Engineer: The target is a BlaI/MecI/CopY family transcriptional regulator from Spiroplasma, possibly just one domain of it: MEQIKILEIINRWGYLNTEQIALLLNKNNATVDTLIRILNNKKLLRVDQLTRKNIYMLSSLGNRKLGKKSKSIRINYNELKHQDLLIKWLCQQNDIISYQTEKELKAESYREKGYPDLLVHYENKIMIIEFERTRKTKQRMRQKFDGLRHYCKSGYEVLFLVPNESMKKFVDEQIKIYNWKIAIFKTQIFNFEII

The starting binder is a nanobody, numbered sequentially rather than by an antibody scheme: QVQLVESGGGVVQPGRSLRLSCAASGSILSILESGWYRQAPGKQRELVASITIPGGVINYADSVKGRFTISRDNSKNTMYLQMNSLKPEDTAVYYCYALILEEGYGRFRTVYNYWGQGTQVTVSS

The predicted pose of the binder on its target:
Amino acid sequence: MEQIKILEIINRWGYLNTEQIALLLNKNNATVDTLIRILNNKKLLRVDQLTRKNIYMLSSLGNRKLGKKSKSIRINYNELKHQDLLIKWLCQQNDIISYQTEKELKAESYREKGYPDLLVHYENKIMIIEFERTRKTKQRMRQKFDGLRHYCKSGYEVLFLVPNESMKKFVDEQIKIYNWKIAIFKTQIFNFEII
Amino acid sequence: QVQLVESGGGVVQPGRSLRLSCAASGSILSILESGWYRQAPGKQRELVASITIPGGVINYADSVKGRFTISRDNSKNTMYLQMNSLKPEDTAVYYCYALILEEGYGRFRTVYNYWGQGTQVTVSS
Repeated sequence: MEQIKILEIINRWGYLNTEQIALLLNKNNATVDTLIRILNNKKLLRVDQLTRKNIYMLSSLGNRKLGKKSKSIRINYNELKHQDLLIKWLCQQNDIISYQTEKELKAESYREKGYPDLLVHYENKIMIIEFERTRKTKQRMRQKFDGLRHYCKSGYEVLFLVPNESMKKFVDEQIKIYNWKIAIFKTQIFNFEII
Repeated sequence: QVQLVESGGGVVQPGRSLRLSCAASGSILSILESGWYRQAPGKQRELVASITIPGGVINYADSVKGRFTISRDNSKNTMYLQMNSLKPEDTAVYYCYALILEEGYGRFRTVYNYWGQGTQVTVSS
């Protein structure tokens, strides 16, 4: 049962390291490392060793164990920090019931533009999460809002997570320019440092 | 397991009405969101109408506002789409969907998105 939980959480995010699995499953790293070793011996995982921390994804056999179709998963090394910050932010929240990942949202409607980074469910609201680490051009920012429009419904909130005050000012200005009346916008600085 | 079954599609003349039904069966802890998408030939799937459980908020695509009405019968786990004043551009396969909260592992419960098989609506002379 614990082994299946690890396969499922890796499937949901595409790829994860030990720390991220431990955070998402609320387990200590040593327990997760032991289970990963077992899963590796069973050939249920693939391992990427190009970075300091091993990154795990499901093998074809691992996907079959879940009754899932295999999909080619490629690690986007430019987005490793982004995913890590999303997971850390997510696991610091005390009132979140559940979430949907970008991968899960793409699987349902990947042909649409501007997928949310996360869609988060609270008892009383649904929130779209967008972590904006770097400044986009006006055109790209407008495309982001247009994409979110396909997902955002009345009663949804949109939270932009930004690394600093300069980015907060930029995003706040773009929200005003776009003049989006369907959703409640929030912008919050999140400066999580990752060793 | 959750299963969604659509019914009520068919061929109608412009200006007529249809009522689609979507019955949910199986073990359901909570429905967070449900509604209807449609897909016309050669086009991407688009949202038609939805009900979001926090606050019971209803959304409609601009193209169907004032003509379509979404509703639910919670006692039957059934959702309805009343489609009035139908136009040829409403021709599509209509899919119901439900975002269902189930028991999860670790910190979070699990959310699954379920889709019906689709029901054809054709509006033509």

Where does it sit?

Analyst: Its CDR3 lies along the target's Ile97 to Gln100 strand and reaches helix residues such as Leu24, Leu90 and Cys91. CDR1 and CDR2 cover the target's His121 to Ile126 and Lys153 to Tyr156. All structures and effects on binding here come from a prediction model, not from laboratory measurement.

Engineer: What happens with glycine 106 to phenylalanine, arginine 107 to tyrosine and phenylalanine 108 to tyrosine, all in CDR3?

Analyst: The variant underperforms the start badly in silico, with no reliable pose. Originally, the binder's Arg107 hydrogen-bonds to the target's Leu23, Leu24 and Asn26, while Phe108 nestles among the target's Leu90, Cys91, Ile96 and Tyr99. Extra bulk or a hydroxyl in that greasy patch may be unwelcome, but the edits cannot be separated.

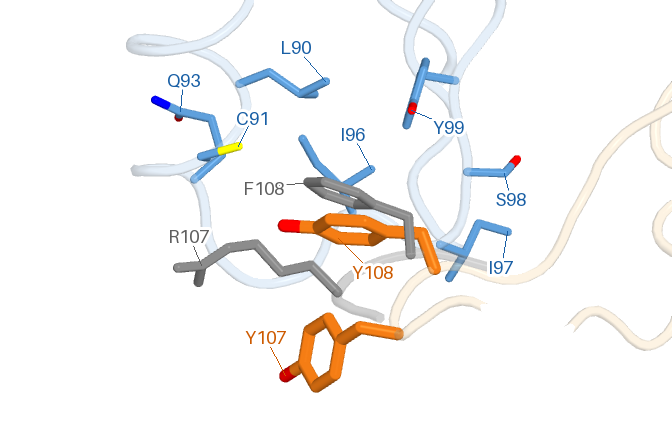
Phenylalanine 108 and arginine 107 to tyrosine near the target's Leu90, Cys91, Ile96 and Tyr99, with old side chains gray, new ones orange and target residues blue. Each close-up shows one of several predicted models, with close polar atoms joined by dashes; a bond that most other predictions lack is treated as absent in the text.

Engineer: How about leucine 32 to phenylalanine in CDR1, with asparagine 113 to valine in CDR3?

Analyst: It ties with the start in silico, so the start stays. Binder position 32 still rests on the target's His121, and 113 on the target's Glu108. Neither finds a new partner.

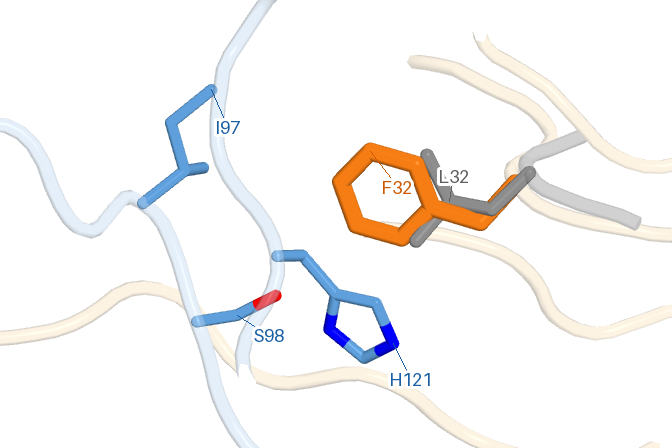
Leucine 32 to phenylalanine beside the target's Ile97, Ser98 and His121.

Engineer: And leucine 32 to tyrosine, with threonine 52 to valine in CDR2?

Analyst: This pair outperforms the start in silico and becomes the current lead. The binder's Tyr32 keeps the target's His121, adds Ile126 and hydrogen-bonds to the backbone of Tyr122. Val52 holds the target's Tyr156 but gives up Ile126. Phenylalanine made no such bond, so the hydroxyl plausibly helps, though valine may contribute.

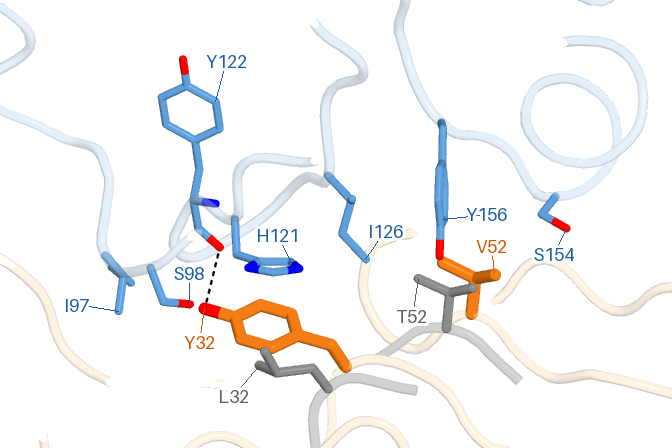
Leucine 32 to tyrosine and threonine 52 to valine, with the target's His121, Tyr122, Ile126 and Tyr156.

Engineer: What does arginine 109 to lysine do in CDR3?

Analyst: In silico it outperforms the current lead and replaces it. Both residues lie against the target's Ile97 and pair with it backbone to backbone, so the contacts do not explain the gain.

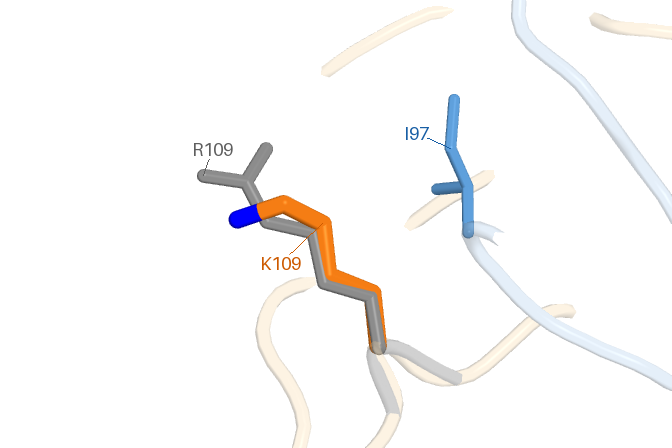
Arginine 109 to lysine next to the target's Ile97.

Engineer: Now take leucine 99 to lysine, glutamate 102 to glutamine and threonine 110 to isoleucine, all in CDR3.

Analyst: Together they outperform the current lead in silico, and all are carried forward. The binder's Leu99 merely leaned on the target's Gln100; Lys99 hydrogen-bonds to it and touches the target's Leu119. Lysine's long carbon chain and polar tip may suit that mixed surface. Binder position 102 has no lasting contact either way and 110 only grazes the target, but no edit is isolated.

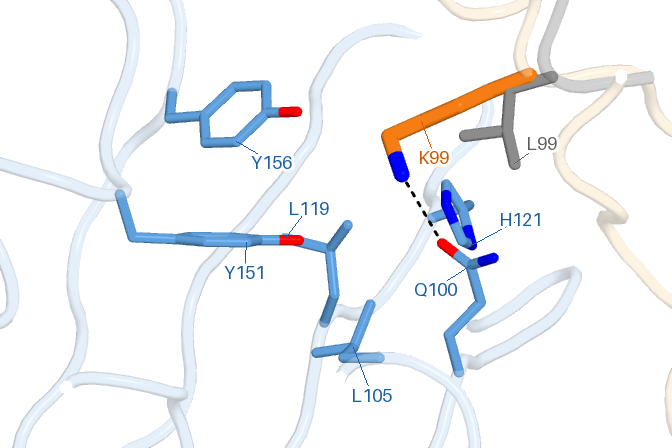
Leucine 99 to lysine among the target's Gln100, Leu105, Leu119 and His121.

Engineer: What about glycine 106 to valine, arginine 107 to threonine and valine 111 to threonine?

Analyst: The variant underperforms the current lead heavily in silico, and no dependable pose emerges. In the lead, the binder's Arg107 lies against the target's Asn26 and Cys91, and Val111 against Gln100 and His121. Branched side chains at 106 and 107 could restrict the loop's shape, although that is only an inference.

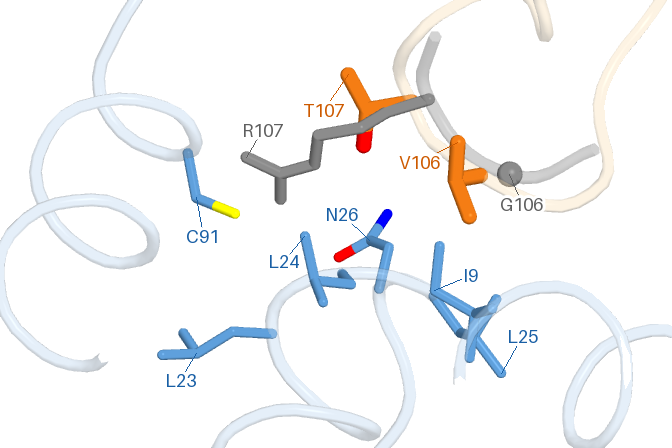
Arginine 107 to threonine and glycine 106 to valine near the target's Leu24, Leu25, Asn26 and Cys91.

Engineer: Suppose we combine serine 30 to arginine in CDR1 with tyrosine 105 to serine and tyrosine 112 to arginine in CDR3.

Analyst: That outperforms the current lead in silico and takes its place. The binder's Ser30 had no stable partner, whereas Arg30 forms a salt bridge with the target's Glu123 and hydrogen-bonds to its backbone. Ser105 keeps the target's Lys5 but loses Glu8, and position 112 still just brushes the target's Gln100. The new charge pair is the likeliest contributor, though it is not tested alone.

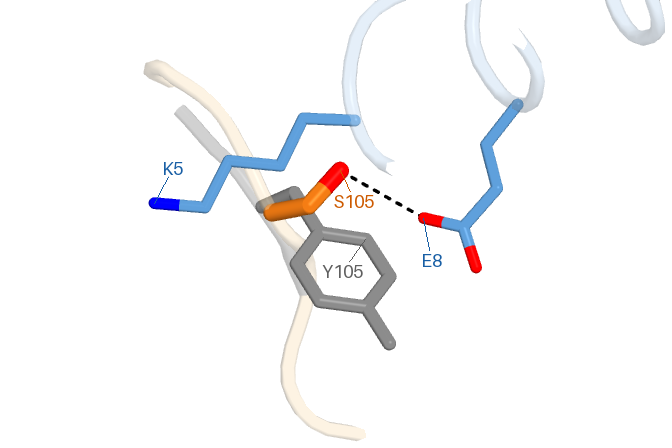
Tyrosine 105 to serine beside the target's Lys5 and Glu8.

Engineer: How does lysine 109 to proline fare?

Analyst: It underperforms by a wide margin in silico. The binder's backbone pairing with the target's Ile97 disappears, replaced by a bond to Ser98, and the binder's Phe108 loses the target's Cys91. Proline has no backbone NH to donate, so it probably disrupts the pairing along this strand.

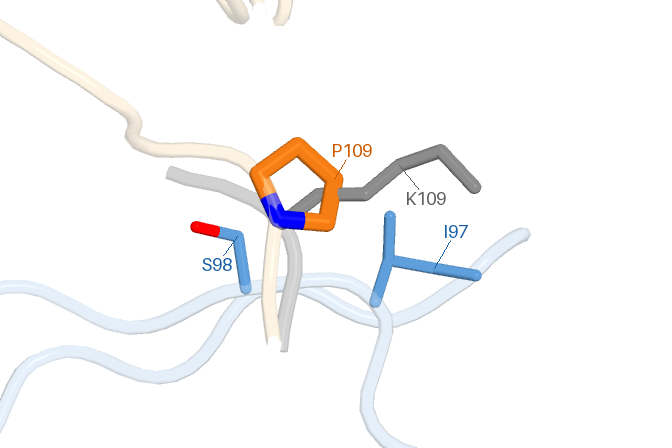
Lysine 109 to proline by the target's Ile97 and Ser98.

Engineer: And tyrosine 32 to phenylalanine, serine 50 to arginine in CDR2, and arginine 112 to lysine?

Analyst: In silico, the current lead outperforms this variant. The binder's Phe32 retains only the target's His121, losing Ile126 and the Tyr122 bond. Ser50 sat against the target's Lys153, but Arg50 hardly meets the target, and the binder's Glu33 loses its salt bridge to that lysine. Lys112 has no lasting contact. Both the missing hydroxyl and a positive charge near the target's Lys153 could matter.

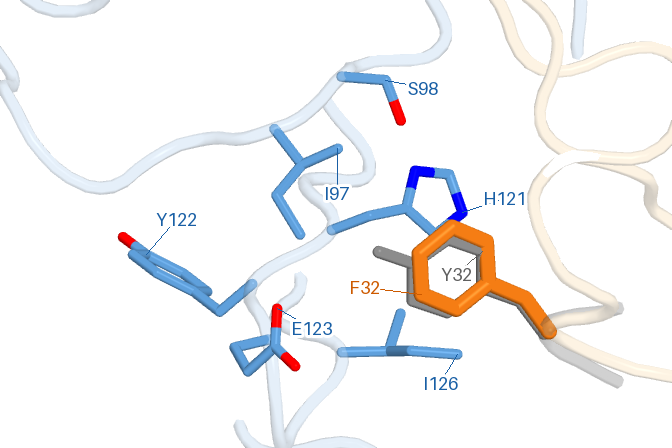
Tyrosine 32 to phenylalanine near the target's His121, Tyr122 and Ile126.

Engineer: What comes of tyrosine 32 to isoleucine, glycine 106 to isoleucine and arginine 107 to leucine?

Analyst: They underperform severely in silico, and the pose moves. The binder's Ile32 touches only the target's Ile126. Ile106 now meets the target's Met1, Ile4 and Lys5, while Leu107 leaves the target's Leu24, Asn26 and Cys91. The new hydrophobic contacts apparently cannot make up for those lost.

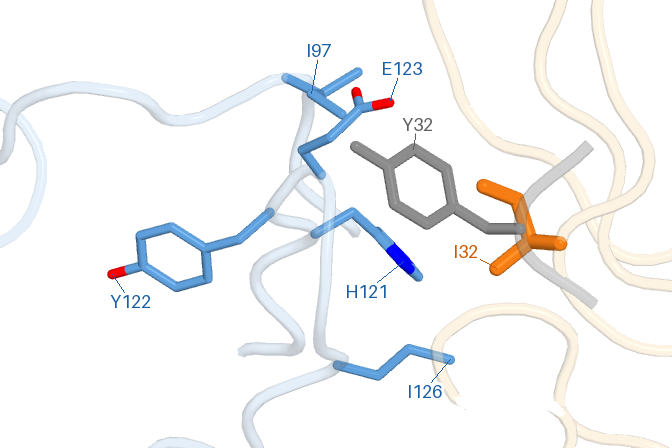
Tyrosine 32 to isoleucine with the target's His121, Tyr122 and Ile126.

Engineer: Consider serine 50 to methionine, phenylalanine 108 to tryptophan and valine 111 to glycine.

Analyst: This variant greatly underperforms in silico, without a trustworthy pose. Tryptophan may be too large for the patch around the target's Leu90 and Ile96. Glycine removes the side chain that met the target's Gln100 and His121, and methionine adds bulk beside its Lys153. Any of these could be responsible.

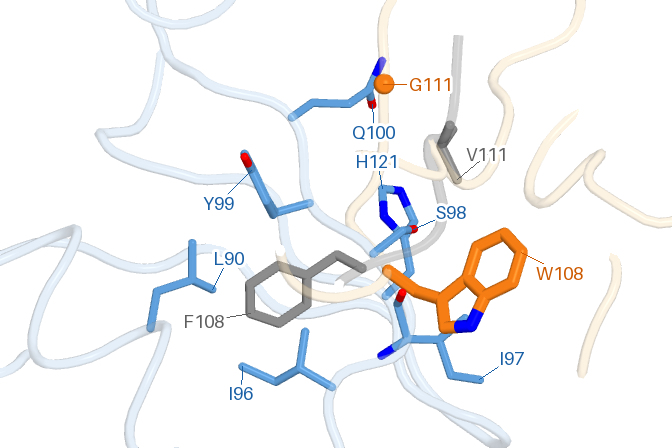
Phenylalanine 108 to tryptophan and valine 111 to glycine, laid onto the current lead's pose near the target's Leu90, Ile96, Gln100 and His121.

Engineer: What about the binder's tyrosine 97 to tryptophan, with phenylalanine 108 to leucine?

Analyst: The pair underperforms the current lead in silico. The binder's Leu108 still touches the target's Ile96 and Tyr99 but no longer Leu90 or Cys91, suggesting that it underfills the patch. Trp97 loses tyrosine's faint contact with the target's Lys153, and the binder's Glu33 salt bridge goes too, so the cause may be shared.

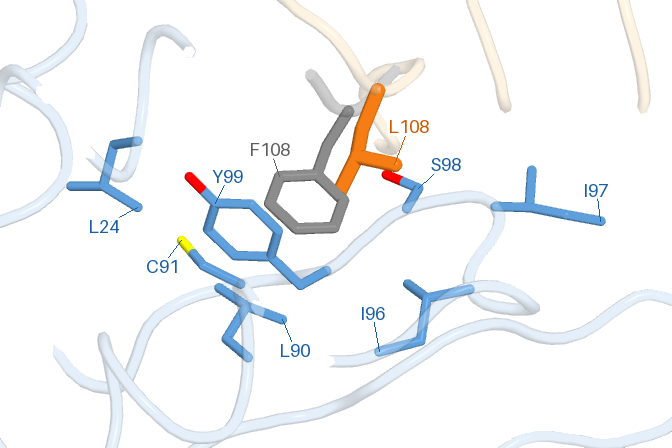
Phenylalanine 108 to leucine among the target's Leu90, Cys91, Ile96 and Tyr99.

Engineer: And arginine 30 to lysine, tyrosine 32 to proline and serine 105 to tyrosine?

Analyst: In silico they underperform the current lead. The binder's Lys30 preserves the salt bridge to the target's Glu123 but not the backbone bond. Pro32 reaches only the target's His121, and the binder's Glu33 lets go of the target's Lys153. Tyr105 adds a backbone bond to the target's Lys5, which seems insufficient to offset the CDR1 losses.

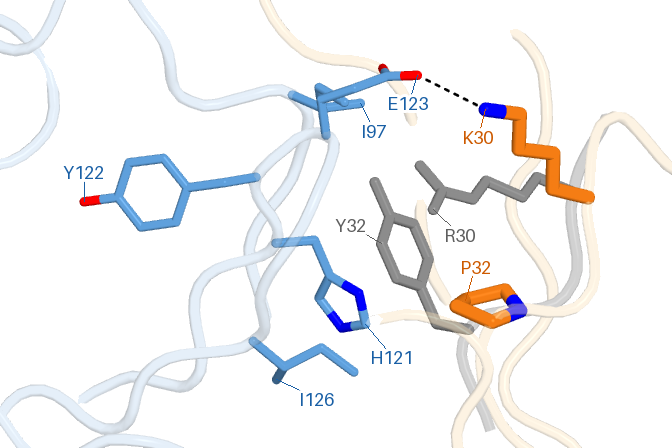
Tyrosine 32 to proline and arginine 30 to lysine near the target's His121, Tyr122 and Glu123.

Engineer: How do leucine 101 to valine and arginine 107 to leucine do together in CDR3?

Analyst: They underperform sharply in silico. The binder's shorter Val101 loses the target's Ile97, and CDR2 sheds contacts with the target's Lys153 to Gly155. Yet Leu107 keeps arginine's contacts with the target's Leu24, Asn26 and Cys91, so the contacts only partly account for so large a drop.

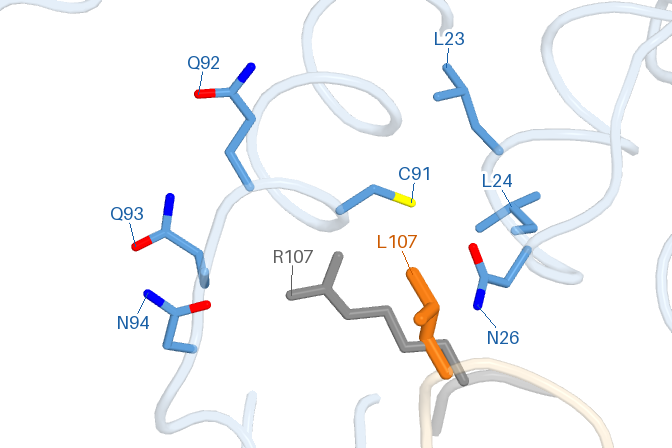
Arginine 107 to leucine beside the target's Leu24, Asn26 and Cys91.

Engineer: What if we take lysine 109 to arginine, its original identity?

Analyst: It runs level with the current lead in silico, and lysine stays. The backbone pairing and packing with the target's Ile97 are unchanged. Lysine's earlier advantage does not recur in this background, so the backbone probably matters more than which of these side chains it carries.

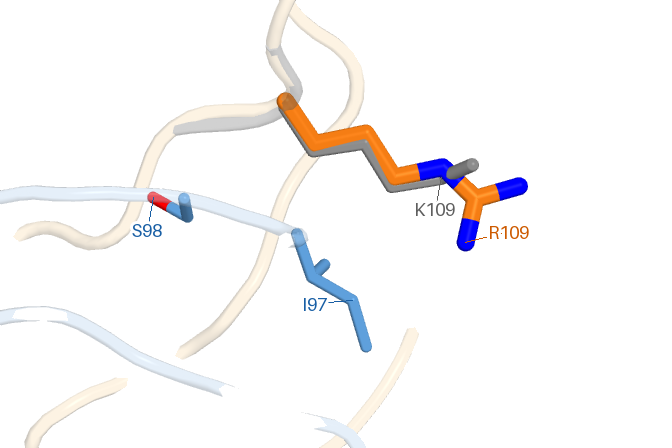
Lysine 109 to arginine beside the target's Ile97 and Ser98.

Engineer: And isoleucine 58 to leucine in CDR2, with serine 105 to tyrosine?

Analyst: The variant roughly matches the current lead in silico and is not kept. Binder position 58 has no lasting target contact, and either residue at 105 rests on the target's Lys5. This suggests serine contributed little to the earlier gain.

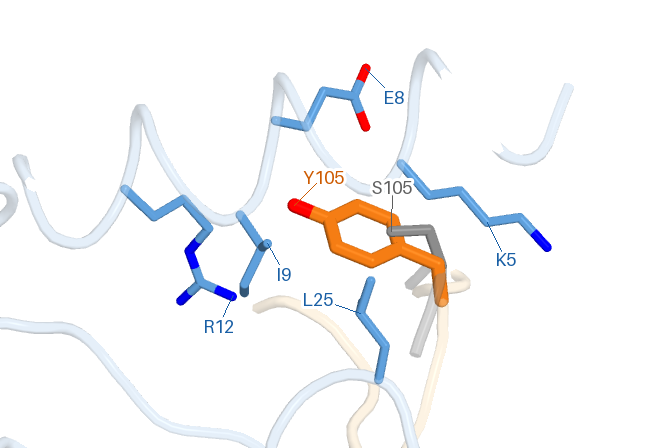
Serine 105 to tyrosine near the target's Lys5, Glu8 and Arg12.

Engineer: What happens with tyrosine 32 to lysine, glutamate 33 to arginine and serine 105 to glycine?

Analyst: It underperforms drastically in silico, and the model finds no convincing pose. The binder's Glu33 had paired with the target's Lys153 and hydrogen-bonded to Tyr156, so arginine there would be expected to repel the lysine. The Tyr32 ring also goes, as does the side chain touching the target's Lys5, leaving the cause unresolved.

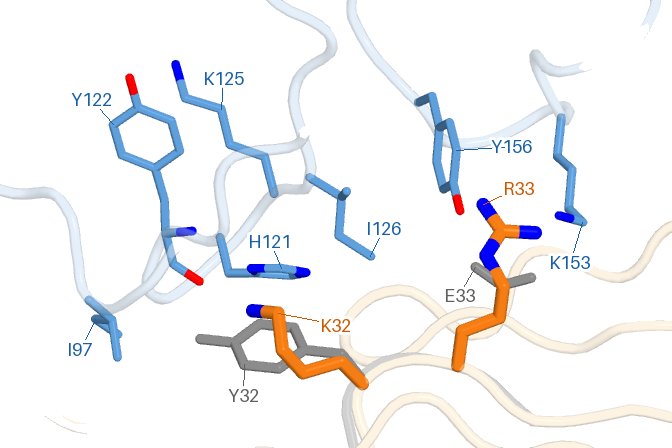
Tyrosine 32 to lysine and glutamate 33 to arginine, laid onto the current lead's pose near the target's His121, Lys153 and Tyr156.

Engineer: Which design comes out best overall?

Analyst: The variant that introduced Arg30, Ser105 and Arg112. It also carries Tyr32, Val52, Lys99, Gln102, Lys109 and Ile110, and it far outperforms the start in silico, with a confidently predicted interface.

Its sequence is: QVQLVESGGGVVQPGRSLRLSCAASGSILRIYESGWYRQAPGKQRELVASIVIPGGVINYADSVKGRFTISRDNSKNTMYLQMNSLKPEDTAVYYCYAKILQEGSGRFKIVRNYWGQGTQVTVSS

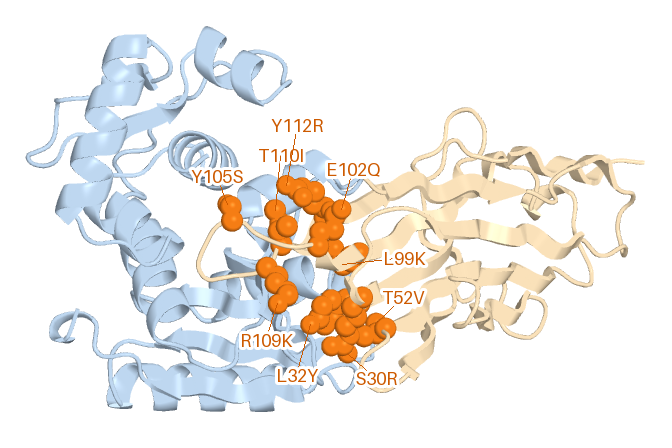
The whole final complex, with the target pale blue, the binder pale orange and side chains that differ from the start as orange spheres.

Engineer: So what does this target want from a binder?

Analyst: In CDR1, the predictions favor arginine at 30 facing the target's Glu123, tyrosine at 32 bonding to the target's Tyr122 backbone, and glutamate at 33 opposite its Lys153. In CDR2, they favor compact residues at 50 and 52 beside the target's Lys153 to Tyr156.

In CDR3, they favor lysine at 99 and valine at 111 by the target's Gln100, leucine at 101 on its Ile97, and phenylalanine at 108 in its Leu90, Cys91, Ile96 and Tyr99 patch. Binder position 109 needs a backbone free to pair with the target's Ile97, which lysine and arginine both provide, while 105 accepts serine or tyrosine.

They disfavor proline at binder position 109, positive charge near the target's Lys153, and replacing the binder's Gly106, Arg107 or Phe108. Only the proline warning rests on a single edit; the others are inferred from combinations.